The target is a creatinine amidohydrolase family protein of the mycofactocin system from Halobacteria, possibly a single domain of it, and the starting design is an 86-residue minibinder. All structures and effects described here are predictions, and none rests on a binding measurement.

Target sequence: MRLADATWTDVRDADADLAVLPVGSTEGHGPHAPLGTDSLTAETVAEAGADAYEEATGQSVLVAPTVPVGISEEHRAFDGTLWVTPDTFRAYVRETAESLAAGDGPAAIVLVNGHGGNVDALREVAARLTRDGVARVAPFTWFEAVGEHASDMGHAGPLETAFLRHERSDLVREDRIEDARENGSERWGDWVSG

Starting design: MKKKTEKEKEIERIKKKIMFRLLFLMMLLMESGKKNEEEIFKEVKKEAEKIIDEENKEDKDATLDDDDKEEIFKFIKEKLKELMKN

Predicted starting complex, target first:
Amino acid sequence: MRLADATWTDVRDADADLAVLPVGSTEGHGPHAPLGTDSLTAETVAEAGADAYEEATGQSVLVAPTVPVGISEEHRAFDGTLWVTPDTFRAYVRETAESLAAGDGPAAIVLVNGHGGNVDALREVAARLTRDGVARVAPFTWFEAVGEHASDMGHAGPLETAFLRHERSDLVREDRIEDARENGSERWGDWVSG
Amino acid sequence: MKKKTEKEKEIERIKKKIMFRLLFLMMLLMESGKKNEEEIFKEVKKEAEKIIDEENKEDKDATLDDDDKEEIFKFIKEKLKELMKN
Repeated sequence: MRLADATWTDVRDADADLAVLPVGSTEGHGPHAPLGTDSLTAETVAEAGADAYEEATGQSVLVAPTVPVGISEEHRAFDGTLWVTPDTFRAYVRETAESLAAGDGPAAIVLVNGHGGNVDALREVAARLTRDGVARVAPFTWFEAVGEHASDMGHAGPLETAFLRHERSDLVREDRIEDARENGSERWGDWVSG
Repeated sequence: MKKKTEKEKEIERIKKKIMFRLLFLMMLLMESGKKNEEEIFKEVKKEAEKIIDEENKEDKDATLDDDDKEEIFKFIKEKLKELMKN
């Protein structure tokens, strides 16, 4: 259940035990992929997983609005990049998670992350919320979970591009993929497809 | 030419996408606290079979075979063991 599309009575009646907070950023991803890649991938993963969970369990999962701006200041040289400080990011994620868990809210929250710069901050926020008894909070960074298959991709590697080409092909500039491969540099290596 | 064809590259992208979605389902099932390791693997494997069938219907030129499926199942089983140790 996407919170942005639901009424408050839909949420009440769902009585969900689990929520997902997608977390991304807005930053350069080469000429072929949109600035919102990290947010789009986190949101898509969150929604697909919520649907699969509901099919498997018969229980609804709340999908919070995606956090669209993360810790991206080091990428400021790429036009359109947006960022916040780590303190601001941690406070925003913490307060959003607290709001999700308030009252009879879900007892468990998964932070679905699409941006490498957010990893350490999300681990800290999740650990503190869990320790403080607010909710059981766990971070999940989708591209770190790939293990050894991620050897030739960073945070914006071939896996992210392949994901978008299947899920949001309307946003991928297919004619620029070959150019990005041929003209890629070390500064692009972590987030440019092959 | 690179060592892989465009078809082989597309199959690798599809497998990684599937593995990633399955890991997230696994995470959600774990965090719910309602299922044990065997139950989680069973549900994730069932979802894997559905996603693979959907992908194979969508892409007639880059279908996943039995070796690809076995790779996905092995990956999920190994990751579940790793996560359940913690």

The binder lays its first helix across a largely hydrophobic surface of target strands and helices. Its F20, L23, F24, M27 and L28 meet target residues including V45, Y53, V110, F140 and W142. Salt bridges join the binder's K17, E31, K34 and K50 to the target's E167, R136, D17 and E55, respectively. Each mutant is built on the best design so far, called the reference, and compared with it.

## Mutant 1: positions 27 and 28

The mutations are M to I at position 27 and L to W at position 28, both in the first helix. M27 rests on the target's A138 and F140, and L28 on its L18, G49, Y53 and V110.

Here the pair is predicted to lower binding, and the starting design remains the reference. The mutant has no reliable placement. Tryptophan may be too bulky for leucine's space, though the branched isoleucine could also contribute.

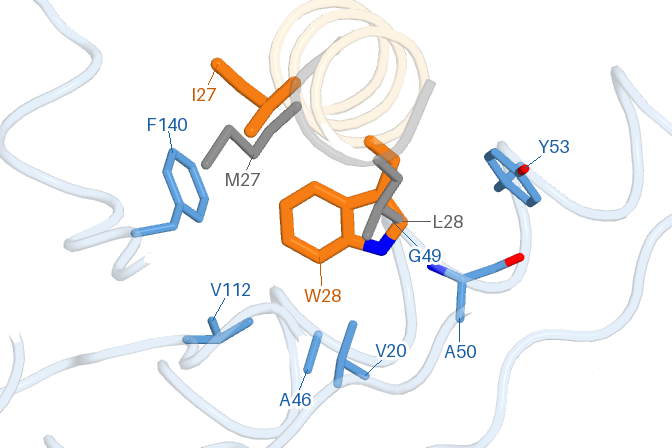
L to W at position 28 and M to I at position 27 near the target's G49, Y53 and F140, with old side chains gray, new ones orange and target residues blue. Throughout, dashed lines are the polar contacts of just the one model drawn; only those that persist from model to model count as bonds in the text.

## Mutant 2: positions 35 and 55

This mutant carries K to L at position 35, in a loop, and E to H at position 55, in the second helix. The old residues only graze the target's T57 and H166, respectively.

Modelled binding is essentially unaltered, so the reference stays. Neither new residue keeps a lasting contact, and little seems gained or lost at these margins.

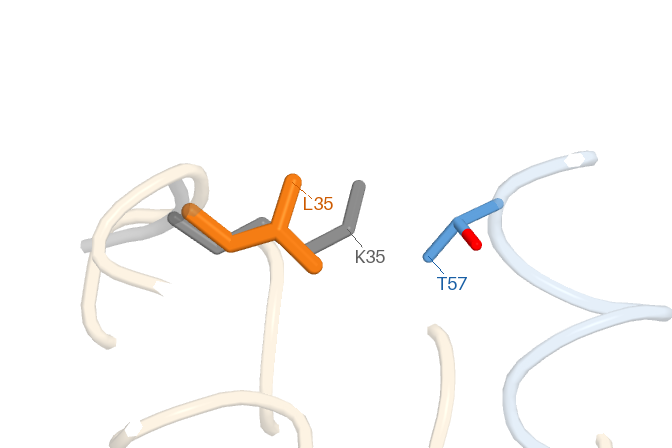
K to L at position 35, beside the target's T57.

## Mutant 3: positions 19 and 21

The first helix takes M to N at position 19 and R to W at position 21. M19 has no persistent target contact, and R21 just brushes the target's A48.

Carrying these mutations, the modelled complex appears less stable than the reference, and they are dropped. No clear binding position emerges. The sparse old contacts do not explain this, although asparagine tends to weaken helices and tryptophan needs room.

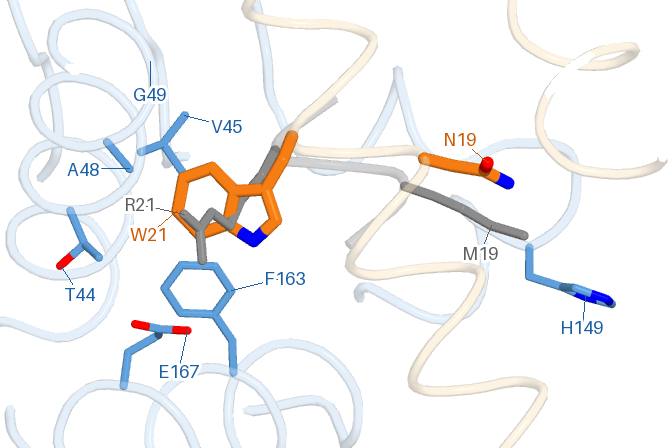
R to W at position 21 and M to N at position 19, with the target's A48, H149 and E167.

## Mutant 4: positions 10, 24 and 29

The mutations are E to K at position 10, F to R at position 24 and L to S at position 29. E10 is off the interface, and L29 touches the target's Y53. F24 sits among the target's V20, V45, A46, G49, V110, V112 and F140.

Here predicted binding holds about steady, and the reference is kept. The binder sits differently, however: R24 lies against the target's A52, while K10 and S29 form no lasting contacts. The result therefore does not show that phenylalanine's hydrophobic pocket accepts a charge.

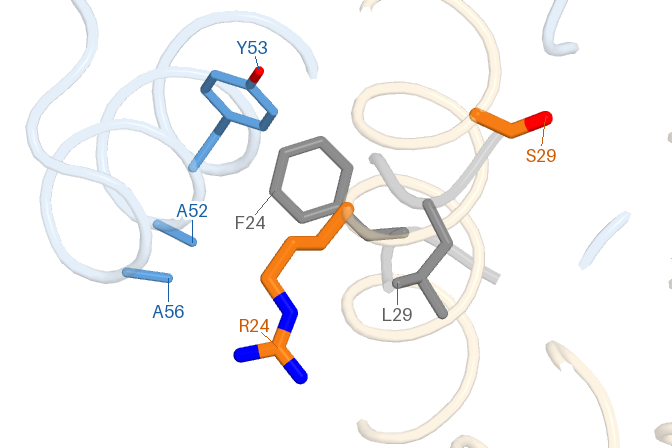
F to R at position 24 and L to S at position 29 near the target's A52, Y53 and A56, with the old binder laid onto the new pose.

## Mutant 5: positions 25 and 31

This mutant carries L to F at position 25 and E to F at position 31. L25 touches the target's A52 and Y53. E31 lies on its V110 and A138 and forms a salt bridge with its R136.

The model gives improved binding, and this becomes the reference. F25 additionally reaches the target's A56. F31 spreads across the target's strands, adding L18, A108, I109 and V137, and forms a backbone hydrogen bond to R136. Elsewhere, the binder's K16 gains a salt bridge with the target's E148. Broader nonpolar burial probably outweighs the lost charge pair at position 31, though neither ring can be credited alone.

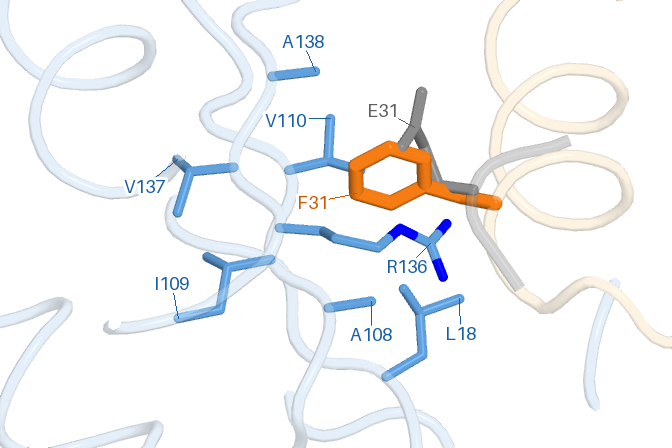
E to F at position 31, with the target's L18, A108, V110 and R136.

## Mutant 6: positions 25 and 28

The mutations are F to L at position 25 and L to A at position 28. F25 covers the target's A52, Y53 and A56, and L28 meets its L18, G49 and Y53.

The predicted complex appears far less stable than the reference, which stands. The binder finds no dependable position. Since the starting design docks with L25, suspicion falls on the gap that alanine would leave.

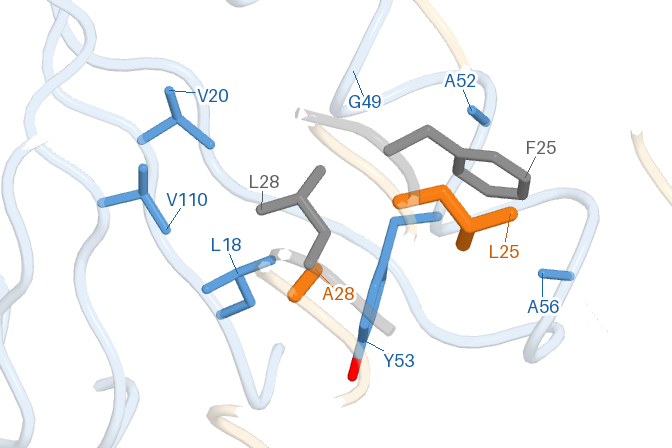
F to L at position 25 and L to A at position 28, with the target's L18, G49, Y53 and A56.

## Mutant 7: positions 21, 31 and 59

The binder takes R to Q at position 21, F to D at position 31 and D to S at position 59. R21 grazes the target's A48 and E167, F31 covers the strand patch around its A108, and the loop residue D59 has no regular contact.

Here predicted binding falls sharply, with no trustworthy placement, and the set is discarded. Aspartate plausibly covers the patch poorly. Charge alone is an unlikely explanation, since the longer glutamate sits here in the starting design.

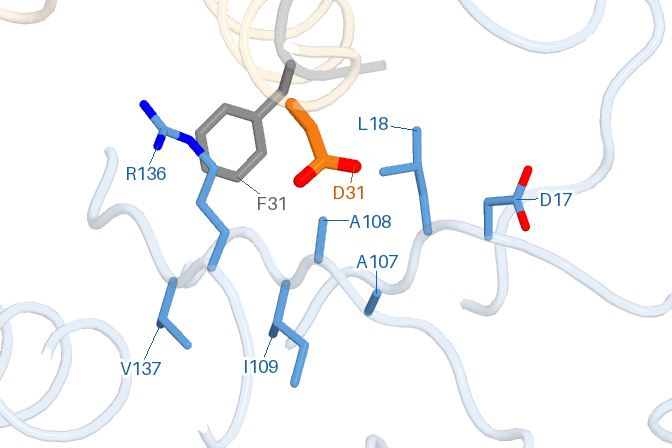
F to D at position 31, near the target's D17, L18, A108 and R136.

## Mutant 8: positions 13 and 28

The mutations are R to K at position 13 and L to F at position 28. R13 lies along the target's P158, L159 and A162, near the like-charged R181. L28 sits against the target's L18, G49 and Y53.

Modelled binding is severely impaired, and the reference is unchanged. The mutant's position is uncertain. A rigid ring may not fit leucine's space, or lysine may lack arginine's broad contact surface.

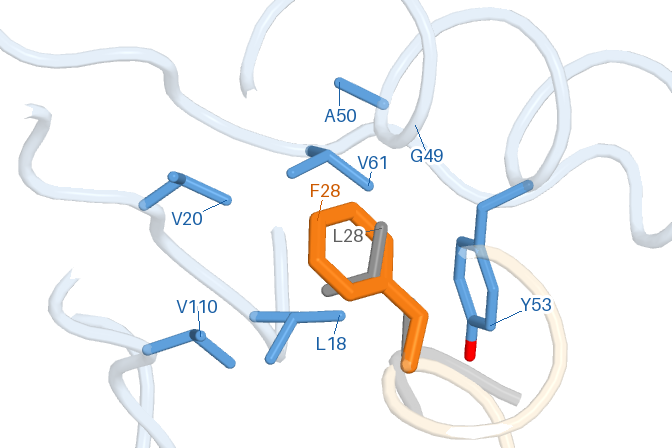
L to F at position 28, among the target's L18, G49, Y53 and V110.

## Mutant 9: positions 10, 27 and 29

This mutant combines E to D at position 10, M to P at position 27 and L to Q at position 29. E10 is clear of the target, M27 touches its V110, A138 and F140, and L29 its Y53.

With these mutations the computed complex appears much less stable, so none is kept. No settled arrangement is found. Proline is the likeliest cause, as it would interrupt backbone hydrogen bonding within the main binding helix.

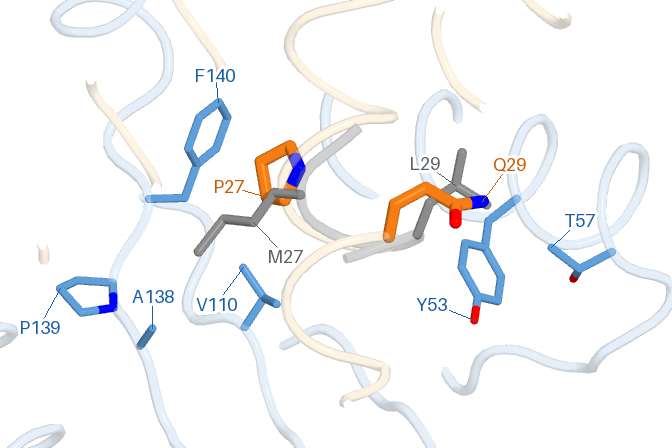
M to P at position 27 and L to Q at position 29, with the target's Y53, V110 and F140.

## Mutant 10: positions 28 and 31

The mutations are L to K at position 28 and F to Y at position 31. The old residues both touch the target's L18, with L28 extending to its Y53 and F31 to its A108 and I109.

Here the pair is predicted to lower binding greatly, and it is set aside. The model cannot place the binder with confidence. Burying a charge, a hydroxyl or both on this nonpolar surface is probably costly.

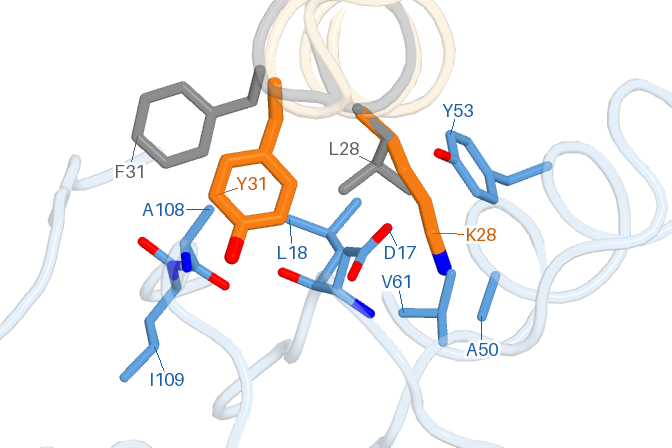
F to Y at position 31 and L to K at position 28 near the target's L18, Y53 and A108, with the mutant laid onto the earlier design's pose.

## Mutant 11: positions 13 and 28

R to K at position 13 now accompanies L to I at position 28. R13 contacts the target's P158, L159 and A162, and L28 its L18, G49 and Y53.

The model gives strongly impaired binding and no reliable placement, so the reference holds. Isoleucine matches leucine's size but branches nearer the backbone, which may spoil the fit. Yet mutant 8 shares K13, which could account for both results.

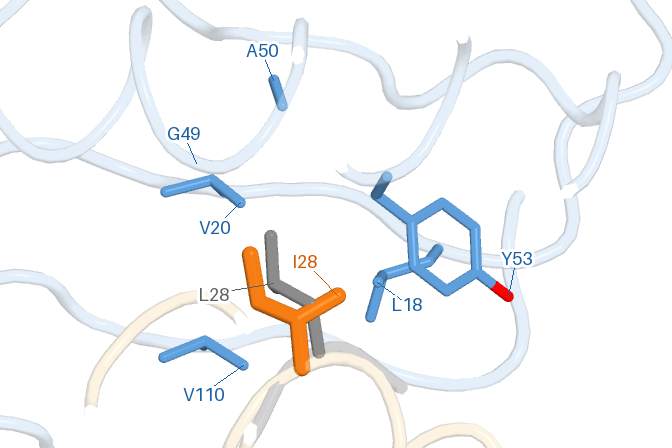
L to I at position 28, among the target's L18, G49 and Y53.

## Mutant 12: positions 27 and 75

The mutations are M to Y at position 27 and F to L at position 75. M27 rests on the target's V110, A138 and F140, while F75, in the third helix, touches its V146.

Carrying both, the predicted complex appears far more stable, and this becomes the reference. Y27 keeps the contacts with V110 and F140, while L75 has no lasting partner. The binder's F20 trades the target's V45 for L159, its K79 hydrogen-bonds to the backbone of the target's A145, and its K16 loses the salt bridge. Aromatic packing or a slight resettling may help, but the contacts do not explain so large a gain.

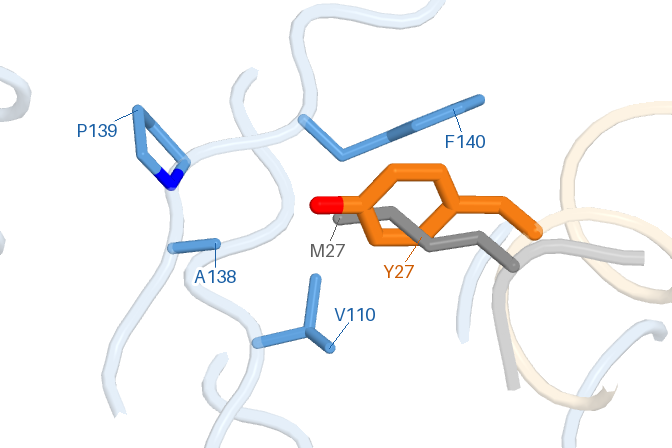
M to Y at position 27, with the target's V110, A138 and F140.

## Mutant 13: positions 24 and 31

This mutant carries F to V at position 24 and F to I at position 31. F24 fills the pocket around the target's V20, V45 and F140, and F31 covers the neighbouring strand patch.

Here predicted binding drops, and both phenylalanines stay. V24 no longer reaches the target's V20 or V110, and I31 loses its L18 and I109. The binder's L28 and S32 pick up V20 and L18, respectively, but the smaller side chains apparently fill these sites less well.

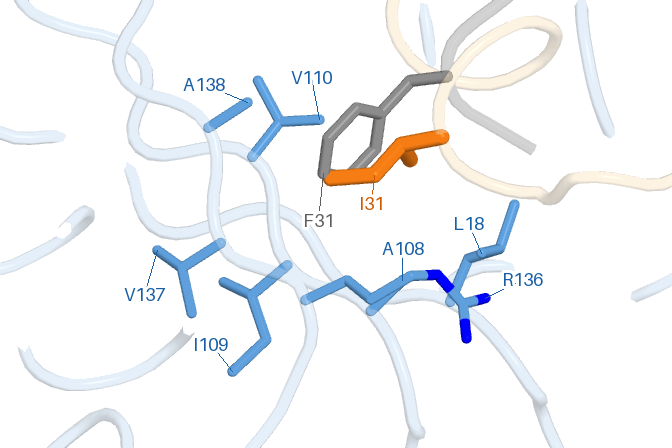
F to I at position 31, with the target's L18, I109, V110 and R136.

## Mutant 14: positions 31 and 43

The mutations are F to A at position 31 and E to F at position 43. F31 lies across the target's strands, whereas E43, in the second helix, skims its A56.

Modelled binding is impaired, and the reference remains. The binder shifts, and A31 retains only the backbone hydrogen bond to the target's R136. F43 meets the target's A56 and T57, but this peripheral contact seems not to repay the uncovered patch.

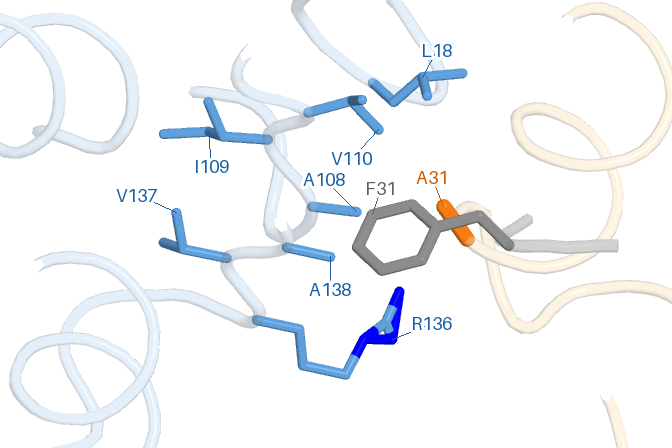
F to A at position 31, with the target's L18, A108, V110 and R136.

## Mutant 15: positions 20, 25 and 32

The binder takes F to K at position 20, F to W at position 25 and S to A at position 32. F20 nestles among the target's W142, V146, L159 and F163, while F25 and S32 both touch its Y53.

The computed complex appears far less stable than the reference, and the mutations are dropped. No convincing placement survives. Lysine in a hydrophobic pocket is the most plausible cause, though the other changes may contribute.

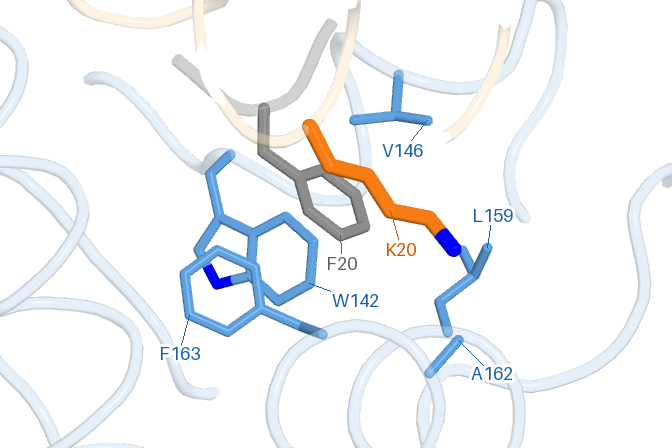
F to K at position 20, among the target's W142, V146, L159 and F163.

## Mutant 16: positions 16, 35 and 79

The mutations are K to E at position 16, K to Y at position 35 and K to F at position 79. K16 now has no stable partner, K35 grazes the target's T57, and K79 hydrogen-bonds to the backbone of its A145.

Here the set is predicted to raise binding, and it becomes the reference. E16 touches the target's M153 and hydrogen-bonds to its H166. Y35 rests on the target's T57 and F79 on its H149, while the binder's L28 loses the target's L18. The new contacts at the rim probably help, though their shares cannot be separated.

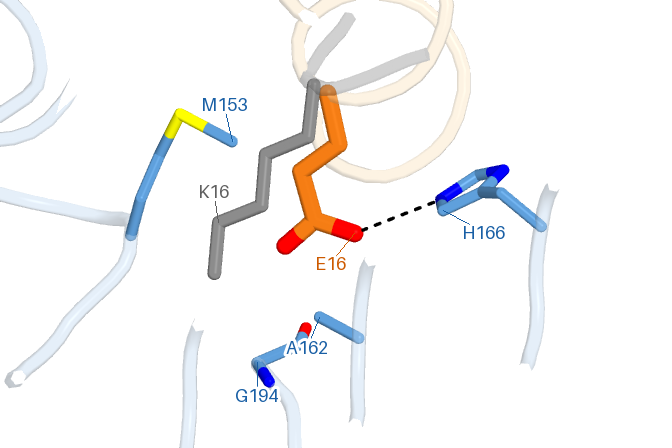
K to E at position 16, with the target's M153 and H166.

## What the target asks of a binder

The best design combines the mutations of mutants 5, 12 and 16. Its interface is modelled with confidence, and its predicted binding is far better than the starting design's.

Final design: MKKKTEKEKEIERIKEKIMFRLLFFMYLLMFSGKYNEEEIFKEVKKEAEKIIDEENKEDKDATLDDDDKEEIFKLIKEFLKELMKN

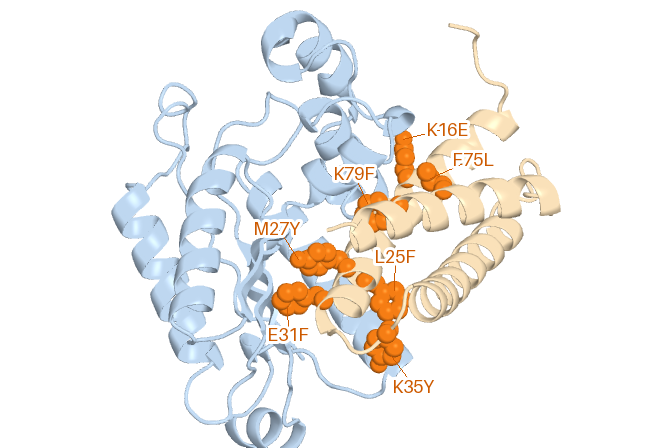
The whole final complex, with the target pale blue, the binder pale orange and the side chains that differ from the start as orange spheres.

The predictions favor a continuous helix with an aromatic face. The binder's F20 occupies the pocket by the target's W142 and F163, and F24 the one by V20, V45 and V112. Y27, introduced together with L75, lies on the target's V110 and F140, while F25 covers its A52 to A56 stretch and F31 its strands around A108. Leucine is the safest choice at position 28, since every replacement is predicted to fare worse, although none is tested alone.

At the rim, the models favor a hydrogen-bond partner for the target's H166 at position 16 and rings at positions 35 and 79. The best design also keeps R13 against the target's H166 and uses R21, K34 and K50 for salt bridges to its E167, D17 and E55. With the caution that mutations always come in groups, the predictions argue against proline in the binding helix, lysine at positions 13, 20 or 28, and smaller side chains in place of F24 and F31.